Edits to a minibinder against a bacterial YHS domain-containing protein

Target, the YHS domain-containing protein (possibly a single domain of it): MKTPVCPTCGCSLVRLGITKEIAVIRKYQGKEYSFCCDGCAVMFEENPEALLEETSSLIVCPSCLAEKPISQTVAIDYQGEKLHFCRCPHCMTVFQEDSEYYIKRLSGEIEFSGIFSEGRGCCT

Starting binder: PRHARIEAVDEDRYVRIEVEELEDGRWRLVIEDENGVLADGEVRDLEELVEVLRRFVEVAAPYQTPFSPRHLEAFIGILQ

Here is the predicted structure of the unmutated complex.
Amino acid sequence: MKTPVCPTCGCSLVRLGITKEIAVIRKYQGKEYSFCCDGCAVMFEENPEALLEETSSLIVCPSCLAEKPISQTVAIDYQGEKLHFCRCPHCMTVFQEDSEYYIKRLSGEIEFSGIFSEGRGCCT
Amino acid sequence: PRHARIEAVDEDRYVRIEVEELEDGRWRLVIEDENGVLADGEVRDLEELVEVLRRFVEVAAPYQTPFSPRHLEAFIGILQ
Repeated sequence: MKTPVCPTCGCSLVRLGITKEIAVIRKYQGKEYSFCCDGCAVMFEENPEALLEETSSLIVCPSCLAEKPISQTVAIDYQGEKLHFCRCPHCMTVFQEDSEYYIKRLSGEIEFSGIFSEGRGCCT
Repeated sequence: PRHARIEAVDEDRYVRIEVEELEDGRWRLVIEDENGVLADGEVRDLEELVEVLRRFVEVAAPYQTPFSPRHLEAFIGILQ
């Protein structure tokens, strides 16, 4: 399972601590998209193709939750799981020390309030 | 049998390391870069595979691969 990325701001919902119950959902051309807030959904509706072009290649590092173009990641494929890490080697190091936690966090299987839980969210 | 791959690209440079456990306990190792296959062979067990992978990074450091030694050590840790 891949964590949703808001197509307007490019932030993953997991990094922002936004659950599916809070996420703003919209359909566009038969596909469902998740947004971090109503403002991002409104901005998307005004210019969806340009925003998708900017964000469609983003993928989320399981360790630091940074959103990166796929071409700027180190990819592993192990036991049928394909994971993309940012190029900071610390991220793979901490992942291998507790891979089950980071996989579950990325998938939304554990509670996580976001990296910037004391901040206001991606729209701020 | 286990199978794993690590790969990265940096502009026009590319490295892929692929490993596969064989039924008799040997491991197949393939290392490829943008110029072609650098290694394709078998090693007798996981311990030898780990030694070969570690030496690859030491030899390749002057070549400036997109992997760092720490990326490879983490990959090895995932295999074990």

All structures and changes in binding described here came from computation, not from measurement.

The H3F mutant was predicted to bind about as well as the starting design, which remained the current lead. His3, in the binder's first strand, had only grazed the target's Asp77, Tyr78 and Gln79, and Phe3 grazed Asp77 alone. The position seemed too peripheral for the exchange of rings to matter.

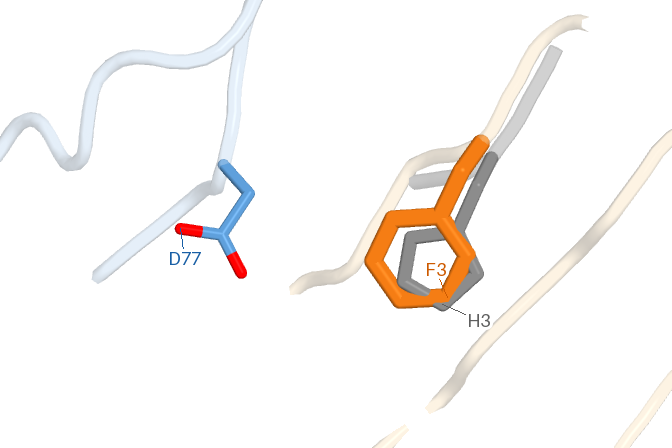
H3F beside target Asp77, with the old side chain in gray, the new one in orange and target residues in blue. The close-ups each come from a single predicted structure, whose polar contacts are dashed; the description keeps to bonds found in a majority of the models.

H71Y was predicted to diminish binding sharply. His71, in the binder's second helix, had rested against target Val74, Arg87, Pro89 and Met92 and formed a hydrogen bond to the Arg87 backbone. The mutant could not be placed reliably on the target. The longer tyrosine probably could neither fit this site nor reproduce the bond.

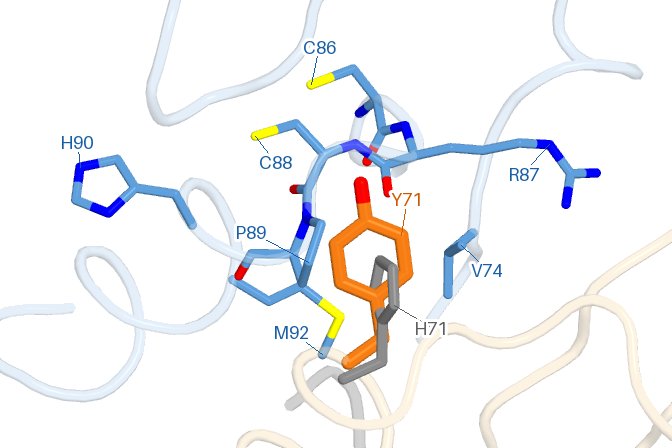
H71Y laid onto the earlier design's pose, with target residues including Val74, Arg87, Pro89 and Met92.

S68I scored far below the current lead. Ser68, in a binder loop, had made only glancing contact with target Pro89, yet with isoleucine there the docking became uncertain. So slight a contact did not explain the loss, though a bulky, branched residue may have disturbed the loop just ahead of the second helix.

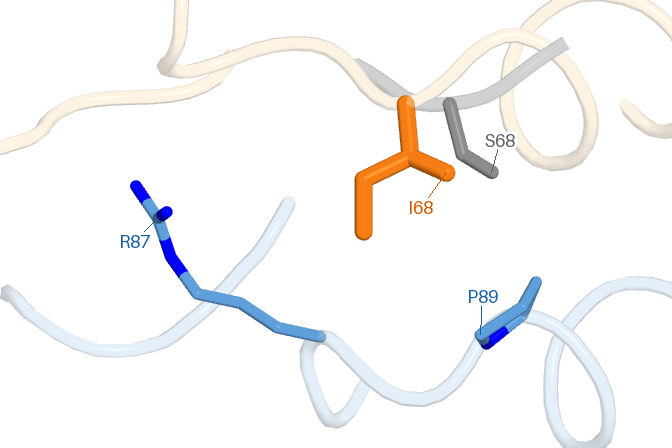
S68I with target Arg87 and Pro89.

I78L was predicted to boost binding, and this mutant became the current lead. In the binder's second helix, Leu78 lay against the same target residues as Ile78 had: Tyr78, Phe95 and Gln96. Leucine branches farther from the backbone and suits helices better, so it may have settled more easily against the two aromatic rings. Elsewhere, binder Arg5 came to rest on target Asp77, while binder Ala4 lost its packing on target Tyr78 and His71 its hydrogen bond to the Arg87 backbone.

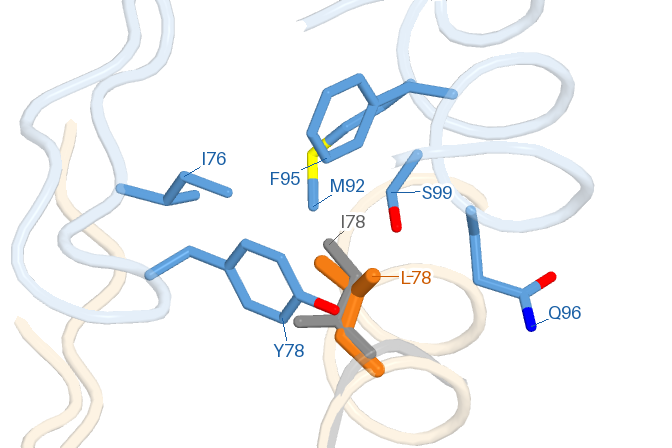
I78L among target residues including Tyr78, Met92, Phe95 and Gln96.

With P66Q, the binder was predicted to bind worse, and the edit was dropped. Both proline and glutamine at this binder loop position only brushed target Val74 and Arg87, so the contacts offered no explanation. A long, flexible, polar side chain may have suited the loop less well than a compact nonpolar one.

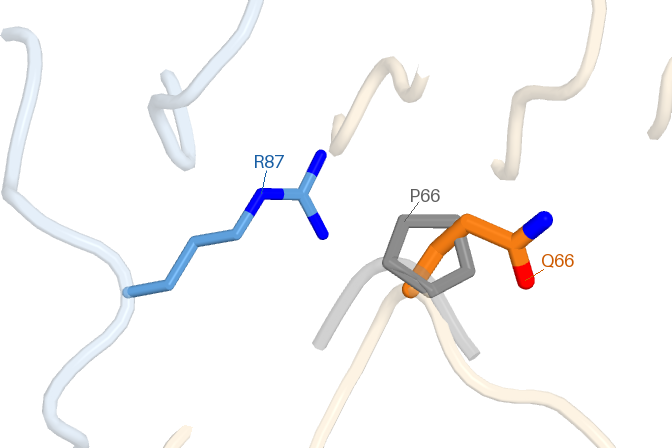
P66Q near target Arg87.

F67I scored above the current lead and took its place. Phe67, in the same binder loop, had leaned on target Val74, whereas Ile67 hardly reached it. Less contact did not by itself account for the gain. Possibly the smaller hydrophobic side chain let its neighbours sit more comfortably.

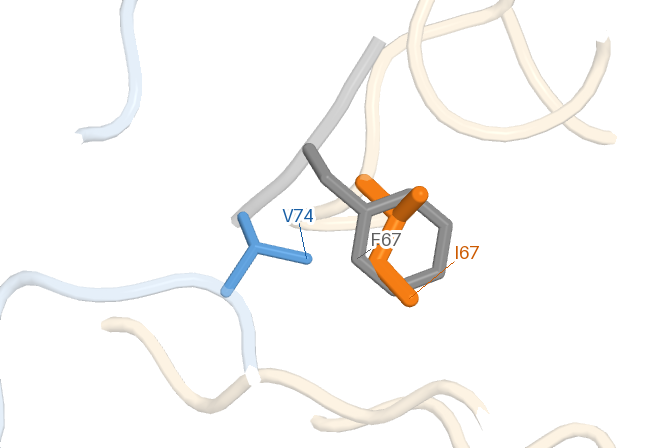
F67I beside target Val74.

A74L was predicted to diminish binding severely. Ala74, in the binder's second helix, had sat against Met92 of a target helix, and the leucine mutant yielded no dependable bound structure. The two helices probably came too close here to admit much more than a methyl group.

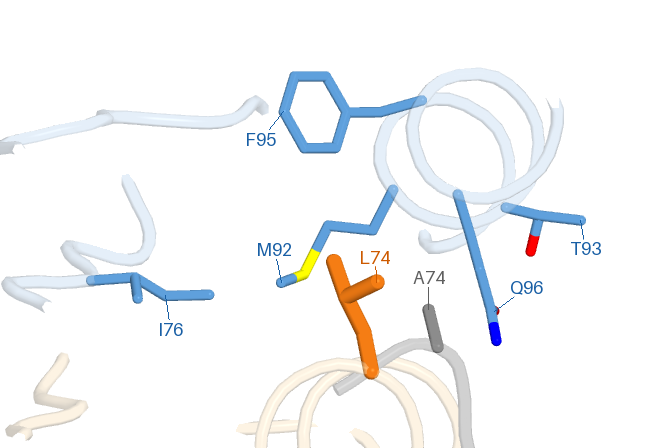
A74L with target Ile76, Met92, Thr93, Phe95 and Gln96.

The R5A mutant was predicted to bind better and became the current lead, now carrying I78L+F67I+R5A. Like arginine, Ala5 paired the binder's first strand with target Asp77 through a backbone hydrogen bond, and it also packed against that residue, which Arg5 had not done in the preceding lead. Arg16, in the binder's second strand, gained a salt bridge to Asp77, while coming close to the like charge of target Lys82. Shortening one arginine may have cleared the way for the other.

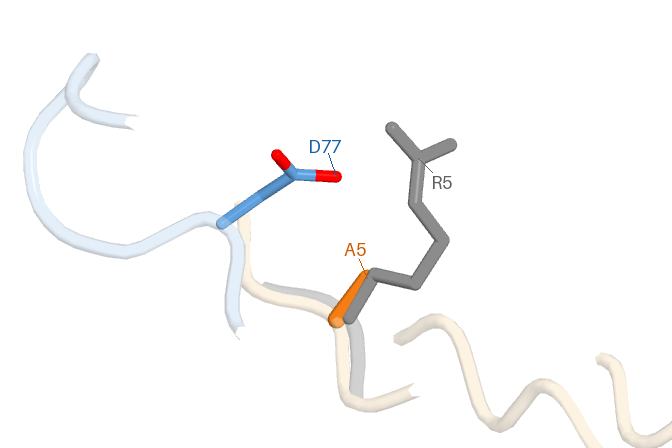
R5A beside target Asp77.

L78M scored below the current lead. Binder Met78 kept leucine's contacts with target Tyr78, Phe95 and Gln96, extended to Ile76 and Met92, and added a hydrogen bond between its backbone and target Tyr78. Binder Arg16 also ceased to lie close to target Lys82. These apparent gains left the result unexplained, although a flexible methionine may cost more to hold in place than a leucine.

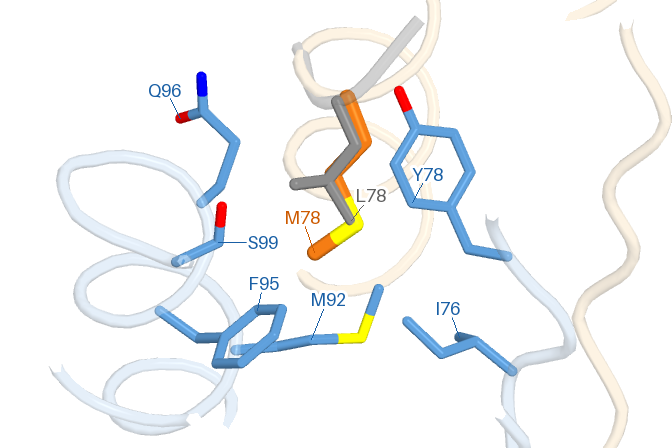
L78M among target Ile76, Tyr78, Met92, Phe95, Gln96 and Ser99.

E7K was predicted to diminish binding. Glu7, in the binder's first strand, had both a backbone hydrogen bond to target Ala75 and a salt bridge to target Lys82. Lys7 kept only the backbone bond. Losing the charge pair was the likely cause, and it apparently outweighed any relief from binder Arg16 no longer being near Lys82.

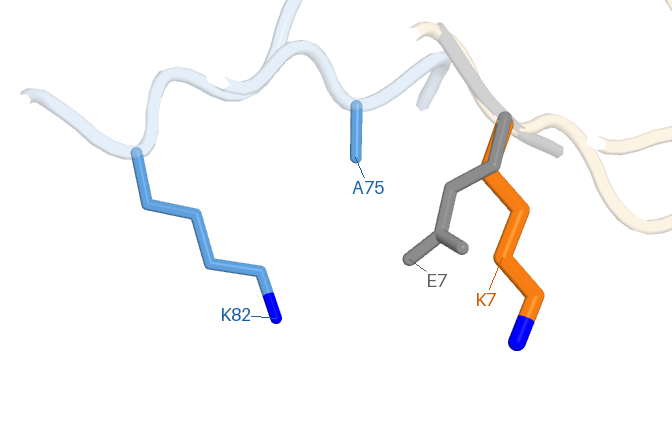
E7K with target Ala75 and Lys82.

P66V left predicted binding essentially unchanged, so proline stayed. In this lead, binder Pro66 just skimmed target Val74, and Val66 skimmed both Val74 and Arg87. Set beside the glutamine result, this suggested that the loop did not need proline's ring and could accept another compact nonpolar residue.

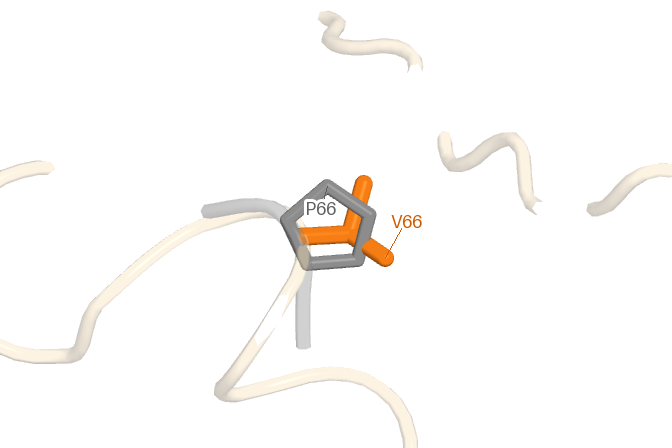
P66V, with no target residue close enough to be drawn.

A8V scored level with the current lead and was not carried forward. Alanine and valine at this position in the binder's first strand both rested on target Val74. There appeared to be room for the extra methyl groups, but they found no new partner.

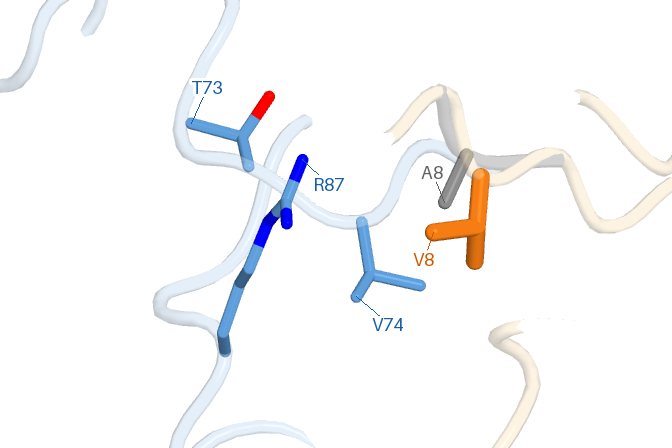
A8V with target Thr73, Val74 and Arg87.

The A4R mutant was predicted to bind much worse. Ala4, in the binder's first strand, had scarcely met target Asp77. Arg4 reached target Tyr78 and lay against it, but binder Phe75 lost its contact with target Met92. The long, charged side chain may have crowded this end of the interface and shifted the second helix.

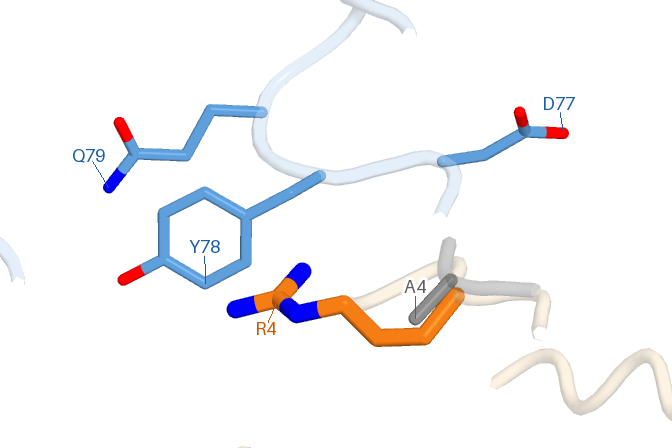
A4R with target Asp77, Tyr78 and Gln79.

For A74I, the score fell far below that of the current lead. Where binder Ala74 had contacted only target Met92, isoleucine contacted Met92, Thr93 and Gln96, but binder Ile6 and Phe75 both lost their packing on Met92. The larger side chain seemed to prop the surfaces apart, in keeping with the leucine result at this position.

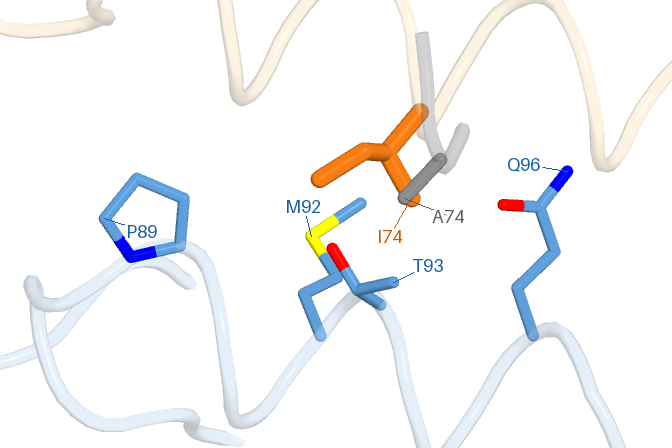
A74I with target Pro89, Met92, Thr93 and Gln96.

D10Y was predicted to bind about the same, and the current lead was retained. Asp10, in the binder's first strand, had lain against target Arg87 and formed a salt bridge with it. Tyr10 kept the packing without the charge pair, while the backbone of binder Pro66 gained a hydrogen bond to Arg87 and His71 regained its bond to the Arg87 backbone. These bonds, and an aromatic ring against the arginine, may have made up for the salt bridge.

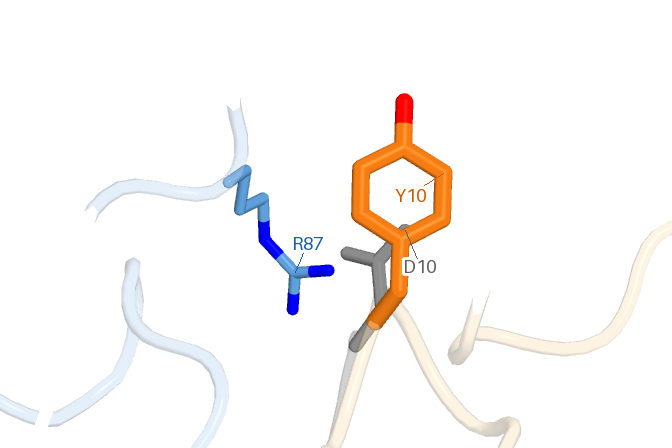
D10Y beside target Arg87.

L78Y was predicted to diminish binding greatly. Binder Leu78 had nestled against target Tyr78, Phe95 and Gln96, but the tyrosine mutant found no convincing position on the target. A rigid ring with a polar tip was probably too large for a site that favored leucine over both isoleucine and methionine.

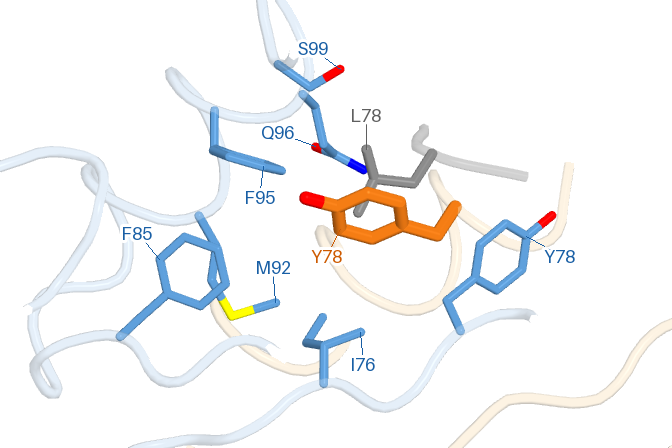
L78Y among target residues including Ile76, Tyr78, Phe85, Met92 and Phe95.

The best design overall carried I78L+F67I+R5A. It was predicted to bind far better than the starting design, and its interface was modelled with confidence.

Final binder: PRHAAIEAVDEDRYVRIEVEELEDGRWRLVIEDENGVLADGEVRDLEELVEVLRRFVEVAAPYQTPISPRHLEAFIGLLQ

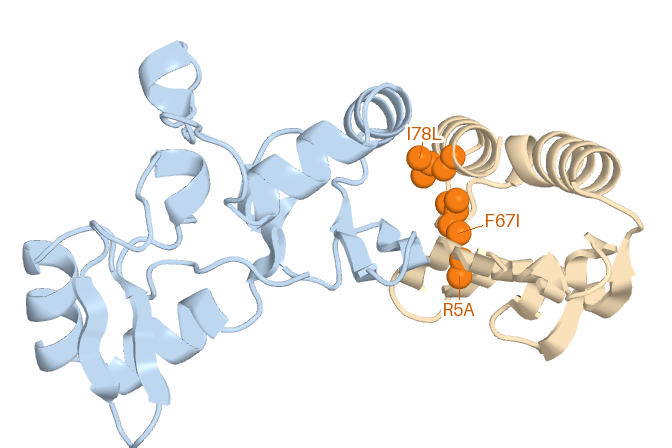
The whole final complex, with the target in pale blue, the binder in pale orange and the side chains that differ from the start as orange spheres.

For this target, the predictions favored a binder that paired one strand with a target strand and set a helix closely alongside. Binder positions 5 and 7 made the backbone bonds to target Asp77 and Ala75, and the Val9 backbone bonded to target Arg87. Binder Ile6 supplied hydrophobic contact with target Val74, Ile76 and Met92, and either alanine or valine served at position 8. Alanine was preferred to arginine at position 5, with binder Arg16 pairing with target Asp77. Glutamate was favored at position 7, opposite target Lys82, while either aspartate or tyrosine suited position 10, against target Arg87.

In the binder's second helix, the predictions favored exact fit over bulk: histidine at 71, which in the final design bonded to the backbone of target Cys86, alanine at 74 against target Met92, and leucine at 78 against target Tyr78 and Phe95. Binder Arg70 and Phe75 also contacted target Pro89 and Met92, respectively, though neither was varied. In the preceding loop, proline or valine at 66, isoleucine at 67 and serine at 68 fared best.

The largest predicted losses came from enlarging binder positions 4, 68, 71, 74 and 78, and plainer ones from glutamine at 66, lysine at 7 and methionine at 78. Added contacts were a poor guide on their own, especially when they came at the expense of the packing around target Met92.